Target: a reverse transcriptase zinc-binding domain-containing protein from Gossypium.

Target sequence: MGIESFRWLVGNGQSILFWEDAWCGDRPLRVEFPRLFRLALNKKGKVIDFSISKGFKEVNWTDLFSRPLLEREVQMVSSLKEAVSNMILFPEVEDKLLWKHDSK

Starting nanobody, numbered sequentially along the chain: QVQLQESGGGLVQSGGSLRLSCAASRNILILNSIGWYRQAPGNQRELVASIIDRDIEVYVDSVKGRFTISRDIAENTVYLQMNSLNPEDTAVYYCKGGRLSRGTYYTYWGKGTQVTVSS

Computed backbone of the complex, before any changes:
């Protein structure tokens, strides 16, 4: 509801919902990838729960969904991978919720 | 479409500094990420530094404290200030932009600029 009013700055990824919270891109990943969200096994997971070695480059994305993916869904996963691929988690840094007018 | 053009590469002595520029053909605020990758001979292209979601700066460990990413929104330009360069920093440096829109991630690459650090 207030998605455009708040967003998260990722630190350790422990406070941020991977699918539901705005932490990657302009909108929650659930909104950007609704078909993948519907297929997701872990709809309530935190960002850290999806990471491997403090990042997302080693993630086996096909294991995250309830069935083998169709060709179009594989393309959607490729876009999801690209969207999160540069994010690095910092274990000693807390996640921060920001009001949009404070983010410059 | 966003076009990216790097400049500022060249030959520099070890311990020296260079500043790379990446000029974008459109407002860089439409990009969810913009930053720098590099590729040394025989290696895969790797992240160096990036600005994500307009605010978050990410650096690979090997350049932390030596490299600084910044931007000038009015000039549609992103910079990489590289200090304390060593020969291991020798690579082609690429500007990369990314935009997530309606479930599709659009990627834009520059052509690259060579950085060579001599002993």
């Amino acid at each position: 509801m207030g998605i455009e009013s708040f967003r998260w700055l990722v630190g350790n990824g422990q406070s941020i919902l991977f699918w539901e919270d705005a932490w990657c891109g302009d909108r929650p990943l659930r909104v950007e990838f609704p078909r993948l969200f519907r297929l997701a096994l872990n709809k309530k997971g935190k960002v850290i729960d999806f990471s491997i070695s403090k990042g997302f480059k080693e993630v086996n994305w096909t294991d995250l969904f309830s069935r083998p993916l169709l060709e179009r869904e594989v393309q959607m996963v490729s876009s999801l991978k690209e969207a999160v691929s540069n994010m690095i988690l910092f274990p000693e840094v807390e996640d921060k919720l920001l009001w949009k007018h404070d983010s410059k | 479409q966003v076009q990216l053009q790097e400049s500022g590469g060249g030959l520099v002595q070890s311990g020296g500094s260079l500043r790379l520029s990446c000029a974008a053909s459109r407002n860089i605020l439409i990009l969810n990420s913009i930053g720098w990758y590099r590729q040394a001979p025989g290696n895969q292209r790797e992240l160096v530094a990036s600005i994500i979601d307009r605010d978050i700066e990410v650096y690979v460990d090997s350049v932390k404290g030596r490299f600084t990413i910044s931007r000038d929104i009015a000039e549609n330009t992103v910079y990489l200030q590289m200090n304390s360069l060593n020969p291991e920093d020798t690579a082609v440096y690429y500007c990369k932009g990314g935009r997530l829109s309606r479930g599709t991630y659009y990627t834009y690459w520059g052509k690259g600029t060579q950085v060579t650090v001599s002993s």

All structures here are computer models, and the effects on binding are predicted from them, not measured.

## Variant 1

Q: The starting nanobody is the first reference, the design to beat. Its Leu100, in CDR3, rests against target Glu32 and Phe33. What comes of swapping leucine 100 to tyrosine?

A: The swap is predicted to be damaging, and the reference stays. No reliable binding pose emerges; the longer, rigid ring may not fit where leucine does.

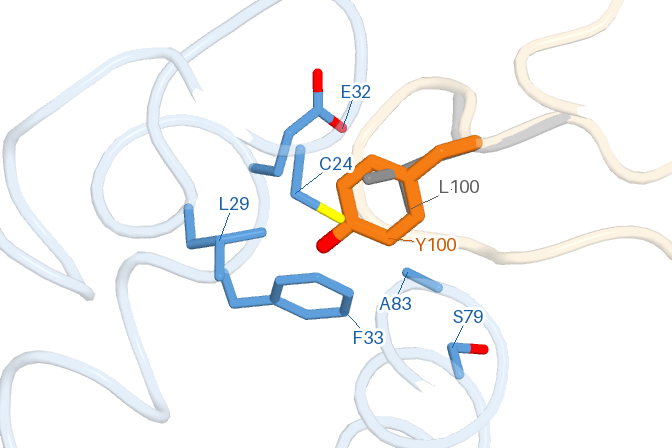
Leucine 100 to tyrosine, overlaid on the reference pose near target Glu32 and Phe33, with the old side chain gray, the new one orange and target residues blue. Here and below, any dashes link polar atoms that lie close in one sampled model; the text goes by what most predictions agree on, which may be fewer bonds.

## Variant 2

Q: Binder Asn32, in CDR1, grazes target Gly25 and Asp26. Binder Asp53, in CDR2, touches target Cys24 and hydrogen-bonds to the Gly25 backbone. How do asparagine 32 to histidine and aspartate 53 to asparagine fare together?

A: The pair is predicted to be advantageous and enters the reference. His32 packs against target Gly25 and Asp26, hydrogen-bonding to the latter, while Asn53 bonds to the target's Trp23 backbone. Binder Val58 loses target Ile88. Fuller packing or less negative charge near Asp26 could help, but neither swap can take the credit alone.

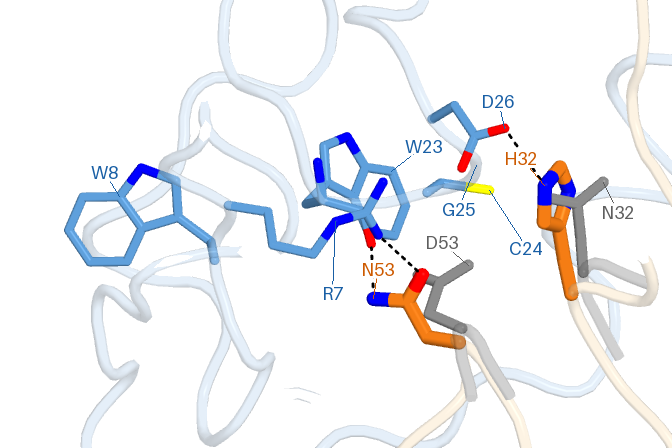
Asparagine 32 to histidine and aspartate 53 to asparagine, with target Trp23, Cys24, Gly25 and Asp26.

## Variant 3

Q: Binder Gly103, in CDR3, hydrogen-bonds through its backbone to target Glu32. What about glycine 103 to isoleucine?

A: Heavy damage is predicted, so glycine stays. The model cannot place the binder with confidence. A branched side chain may crowd the target or restrict the loop's shape.

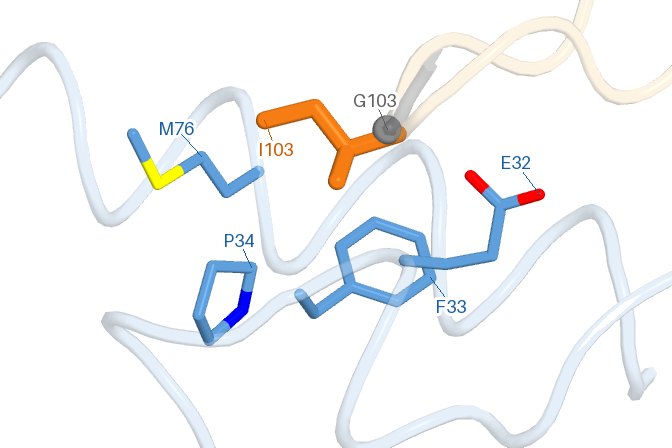
Glycine 103 to isoleucine, overlaid on the reference pose near target Glu32, Phe33 and Met76.

## Variant 4

Q: Binder Ile56, in CDR2, lies against target Leu9 and Met87, and the backbone of binder Arg102 bonds to target Glu32. What follows from isoleucine 56 to methionine with arginine 102 to glycine?

A: This combination is predicted to be very damaging and is dropped. It yields no dependable pose. Glycine might loosen CDR3, but this variant cannot separate the two swaps.

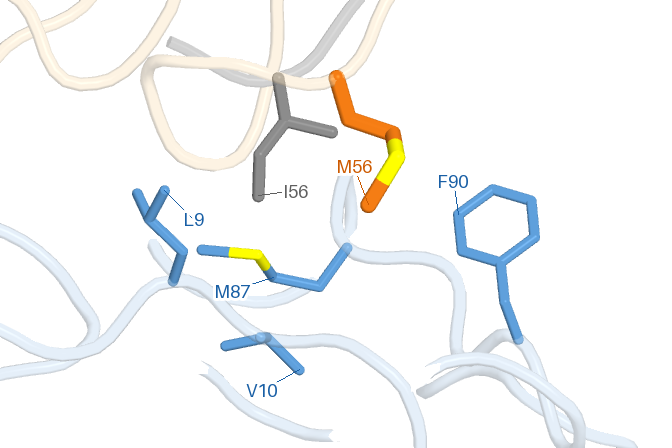
Isoleucine 56 to methionine, with target Leu9, Val10, Met87 and Phe90.

## Variant 5

Q: Binder Ile52, in CDR2, sits against target Asn86 and Met87. How does isoleucine 52 to phenylalanine fare?

A: Phenylalanine is predicted to be advantageous and joins the reference. The ring keeps both contacts and adds target Ala83 and Val84, while binder His32 also reaches Ala83. This wider nonpolar coverage seems to outweigh two losses: binder Tyr37's hydrogen bond to target Asn86, and Ile56's contact with target Leu9.

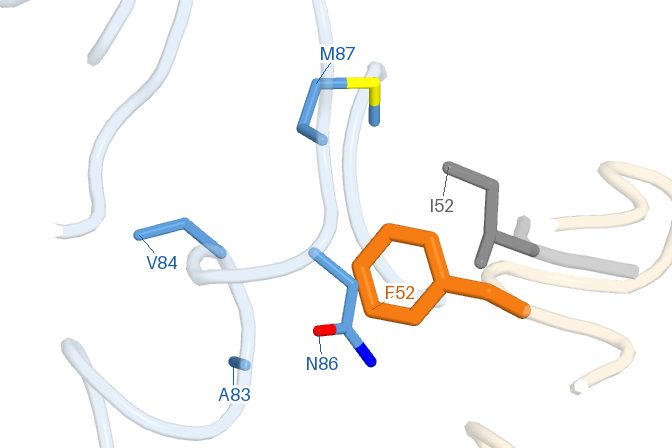
Isoleucine 52 to phenylalanine, with target Ala83, Val84, Asn86 and Met87.

## Variant 6

Q: Binder His32 now touches target Cys24 and Ala83 and bonds to the Ala83 backbone. What happens with histidine 32 to asparagine?

A: The reversal is predicted to be damaging, so histidine remains. Asn32 only brushes target Cys24 and Gly25, and binder Phe52 loses target Asn86. New CDR2 contacts with target Arg7 and Leu9 do not compensate. Histidine's ring probably fills space that asparagine cannot.

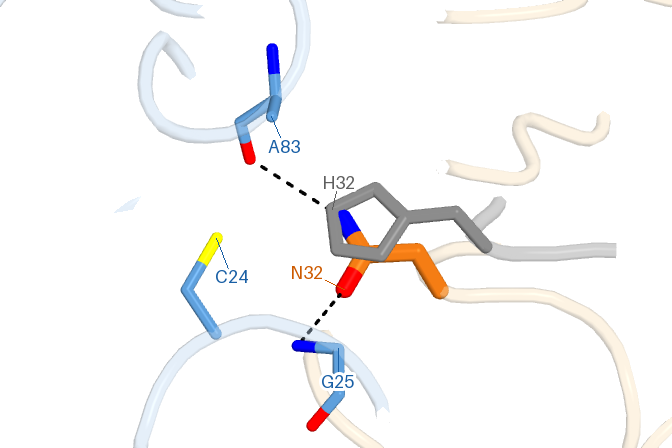
Histidine 32 to asparagine, with target Cys24, Gly25 and Ala83.

## Variant 7

Q: Binder Tyr105, in CDR3, lies along a target helix at Ser79, Glu82 and Ala83, its backbone bonding to Ser79. What does tyrosine 105 to lysine do?

A: The prediction is severe damage, and the reference is unchanged. No convincing pose forms. Lysine could in principle pair with Glu82, but the ring's broad surface probably matters more.

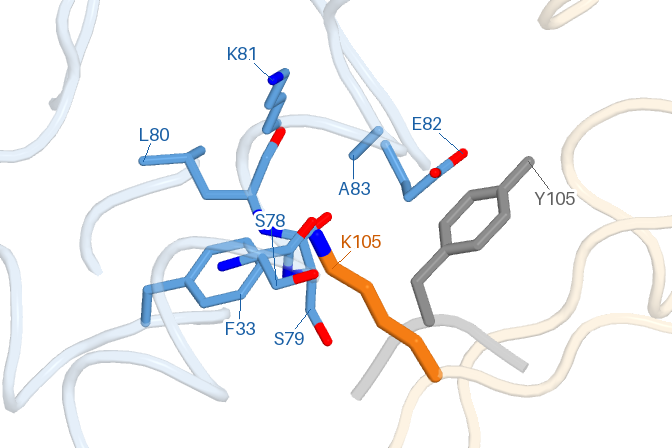
Tyrosine 105 to lysine, overlaid on the reference pose near target Ser79, Glu82 and Ala83.

## Variant 8

Q: Binder Phe52 covers target Ala83, Val84, Asn86 and Met87. What is the effect of phenylalanine 52 to leucine?

A: Leucine is predicted to be highly damaging and is not kept. It touches only Asn86, and binder His32 slips from target Cys24 and Ala83 to Gly25, losing its hydrogen bond. Since the equally sized isoleucine reaches Met87, shape seems to matter here.

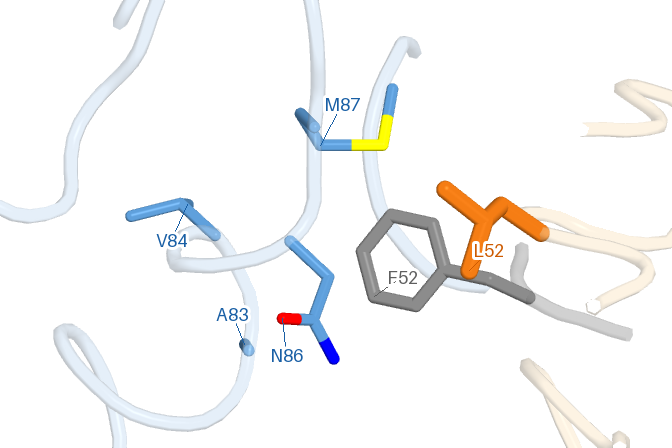
Phenylalanine 52 to leucine, with target Ala83, Val84, Asn86 and Met87.

## Variant 9

Q: Binder Phe52 covers that same patch, and Gly103 bonds through its backbone to target Glu32. What about phenylalanine 52 to histidine with glycine 103 to tyrosine?

A: Together they are predicted to be severely damaging, and both are discarded. The binder's placement becomes uncertain. A polar ring at 52, bulk at 103 or both could be responsible.

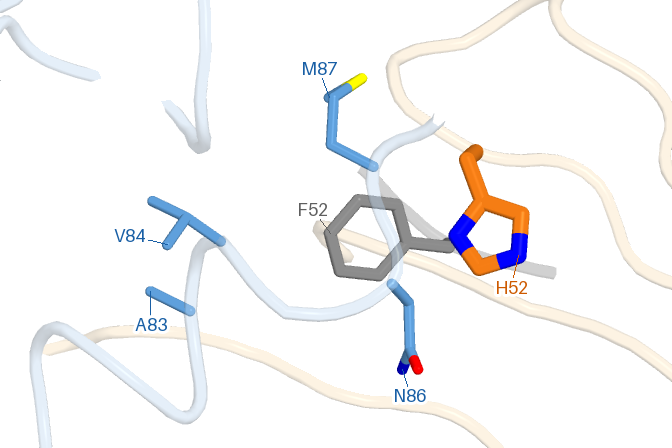
Phenylalanine 52 to histidine, with target Ala83, Val84, Asn86 and Met87.

## Variant 10

Q: Binder Ile56 now touches only target Met87. How does isoleucine 56 to methionine fare alone?

A: It is predicted to be advantageous, and the reference takes it up. Met56 also touches just Met87, so the contacts do not explain the gain. The result casts suspicion on Gly102 in variant 4, though the reference has changed since.

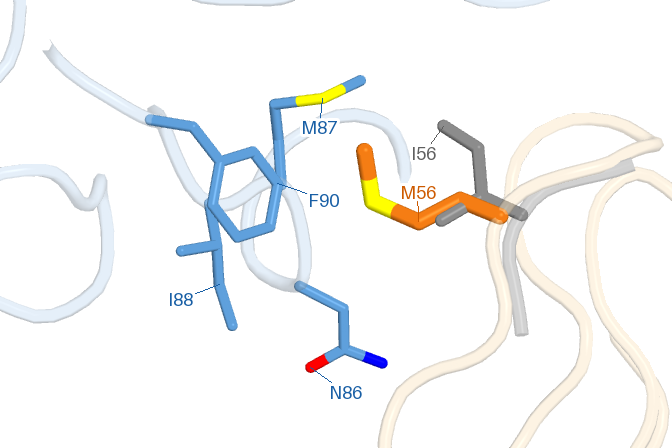
Isoleucine 56 to methionine, with target Asn86, Met87, Ile88 and Phe90.

## Variant 11

Q: Binder Leu29, in CDR1, has no consistent target contact, while Phe52 spans target Ala83, Val84, Asn86 and Met87. What comes of leucine 29 to serine with phenylalanine 52 to isoleucine?

A: An advantage is predicted, and both swaps carry forward. Ser29 makes no lasting contact either, and Ile52 keeps only Asn86 and Met87. However, binder Tyr37 regains its bond to target Asn86, and Met56 reaches target Ile88. The smaller residue at 52 may let its neighbours settle, though serine's share is unknown.

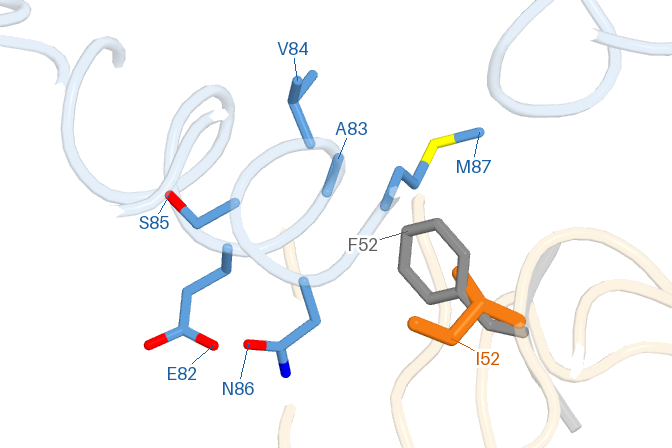
Phenylalanine 52 to isoleucine, with target Ala83, Val84, Asn86 and Met87.

## Variant 12

Q: Binder Met56 now nestles against target Val10, Met87 and Ile88. What happens with methionine 56 to isoleucine?

A: Going back is predicted to be strongly damaging, so methionine stays. Ile56 touches target Leu9 and Met87 but misses Val10 and Ile88, and a new bond from binder His32 to the target's Gly25 backbone does not make up for it. Methionine's longer, flexible chain likely fits this nonpolar patch better.

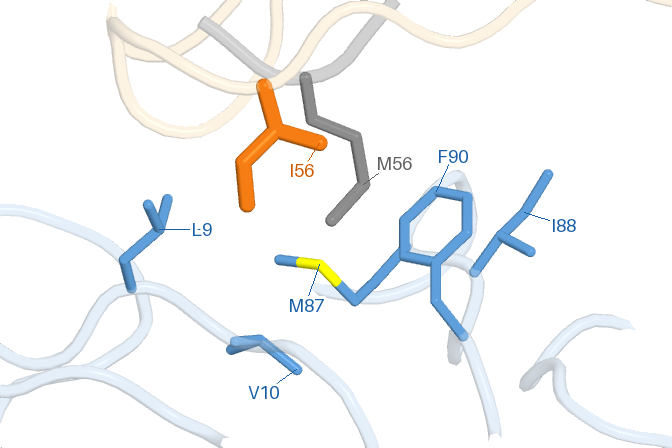
Methionine 56 to isoleucine, with target Leu9, Val10, Met87 and Ile88.

## Variant 13

Q: Binder Leu100 still rests on target Glu32 and Phe33. How does leucine 100 to tyrosine fare in the current reference?

A: This time the predicted damage is large, and leucine stays. Again no reliable pose appears, suggesting a local misfit that the swaps elsewhere do not relieve.

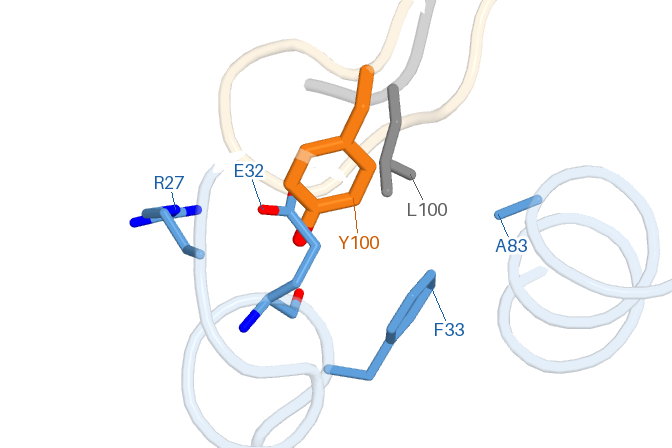
Leucine 100 to tyrosine, overlaid on the reference pose near target Arg27, Glu32 and Phe33.

## Variant 14

Q: Binder Gly103 makes two backbone hydrogen bonds to target Glu32. What about glycine 103 to tryptophan?

A: Tryptophan is predicted to be very damaging and is set aside. It keeps the bond to Glu32's backbone but loses the other, while packing on target Phe33 and Met76 and bonding through its backbone to Ser79. The added contacts may come at the cost of straining the loop.

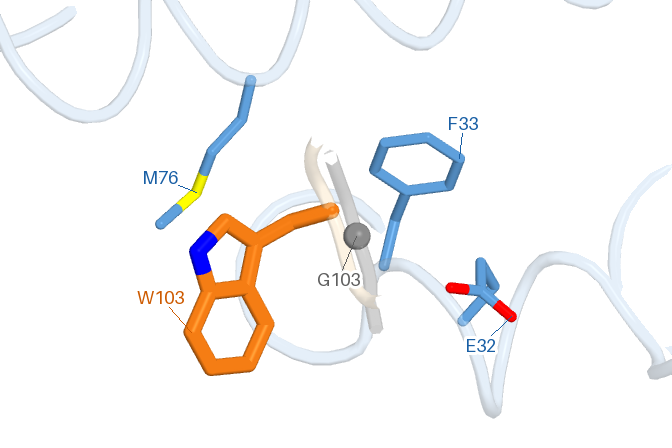
Glycine 103 to tryptophan, with target Glu32, Phe33 and Met76.

## Variant 15

Q: Binder Arg54 forms a salt bridge with target Asp26 but sits near the like-charged Arg7. Binder Tyr105 lies on target Ser79, Glu82 and Ala83. What follows from arginine 54 to leucine with tyrosine 105 to phenylalanine?

A: The pair is predicted to be tolerated, with no clear gain, so the reference stands. Phe105 keeps all of tyrosine's contacts, suggesting the hydroxyl is dispensable. Leu54 merely skims Arg7; losing both an attraction and a repulsion may roughly cancel out.

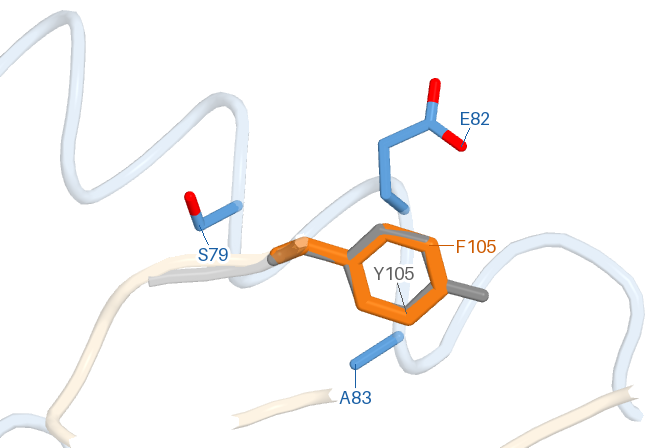
Tyrosine 105 to phenylalanine, with target Ser79, Glu82 and Ala83.

## Variant 16

Q: Binder Tyr105 still covers target Ser79, Glu82 and Ala83. What does tyrosine 105 to arginine do?

A: Arginine is predicted to be highly damaging, and tyrosine remains. As with lysine, no trustworthy pose results. This helix face appears to prefer an aromatic ring to a positive charge.

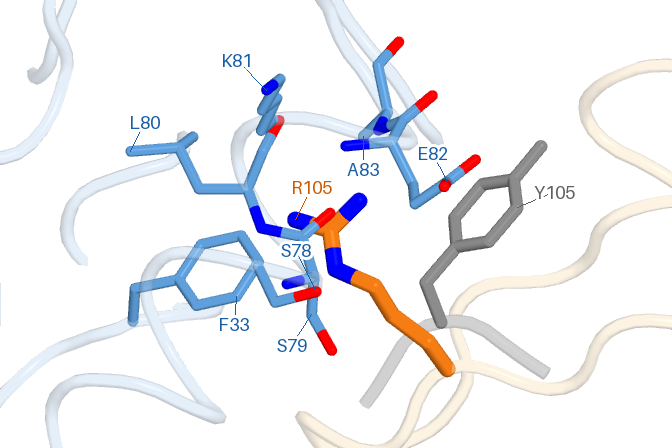
Tyrosine 105 to arginine, overlaid on the reference pose near target Ser79, Glu82 and Ala83.

## Variant 17

Q: Binder Asn53 bonds to the backbone of target Trp23 and Gly25 and touches Met87, while binder Met56 contacts target Val10, Met87 and Ile88. What about asparagine 53 to aspartate with methionine 56 to isoleucine?

A: Heavy damage is predicted, and neither swap is kept. Asp53 retains the Gly25 bond but trades Trp23 and Met87 for target Cys24 and a backbone bond to Arg7. Ile56 again touches only target Leu9 and Met87. That swap was very damaging alone, so aspartate's contribution is unclear.

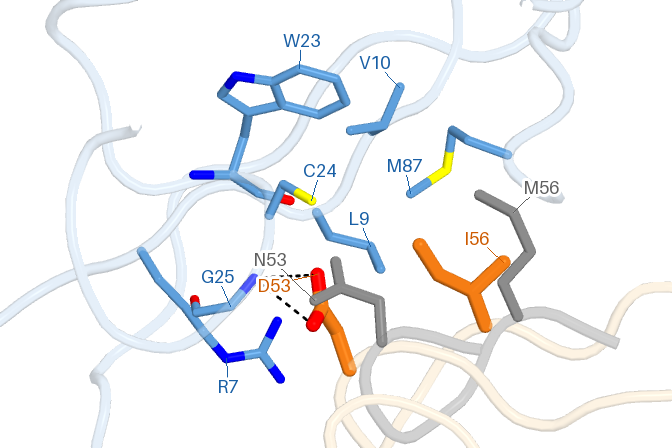
Asparagine 53 to aspartate and methionine 56 to isoleucine, with target Val10, Trp23, Gly25 and Met87.

## The resulting design

Variant 11 is the best overall, carrying Ser29, His32, Asn53 and Met56. Its interface is modelled with confidence, and it is predicted to bind far better than the starting nanobody.

Final sequence: QVQLQESGGGLVQSGGSLRLSCAASRNISILHSIGWYRQAPGNQRELVASIINRDMEVYVDSVKGRFTISRDIAENTVYLQMNSLNPEDTAVYYCKGGRLSRGTYYTYWGKGTQVTVSS

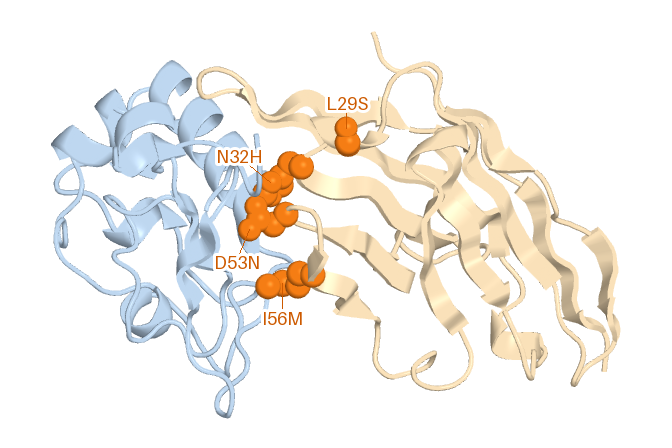
The whole final complex, with the target pale blue, the binder pale orange and side chains that differ from the start as orange spheres.

## What this target wants

In CDR1 and CDR2, the predictions favor histidine at binder position 32, against target Cys24 and Ala83, and methionine at 56, across target Val10, Met87 and Ile88. Position 52 suits isoleucine or phenylalanine, depending on its surroundings, but not leucine. Asn53 bonds to the target backbone, although its benefit is never isolated. Binder Asp55, Arg54 and Lys96 form modelled salt bridges with target Arg7, Asp26 and Glu82 respectively, with Arg54 apparently replaceable.

In CDR3, the predictions favor leucine at 100 beside target Phe33, glycine at 103 for backbone bonding to target Glu32, and an aromatic ring at 105 against the target helix. They argue against tyrosine at 100, bulky side chains at 103, positive charge at 105 and, less certainly, glycine at 102.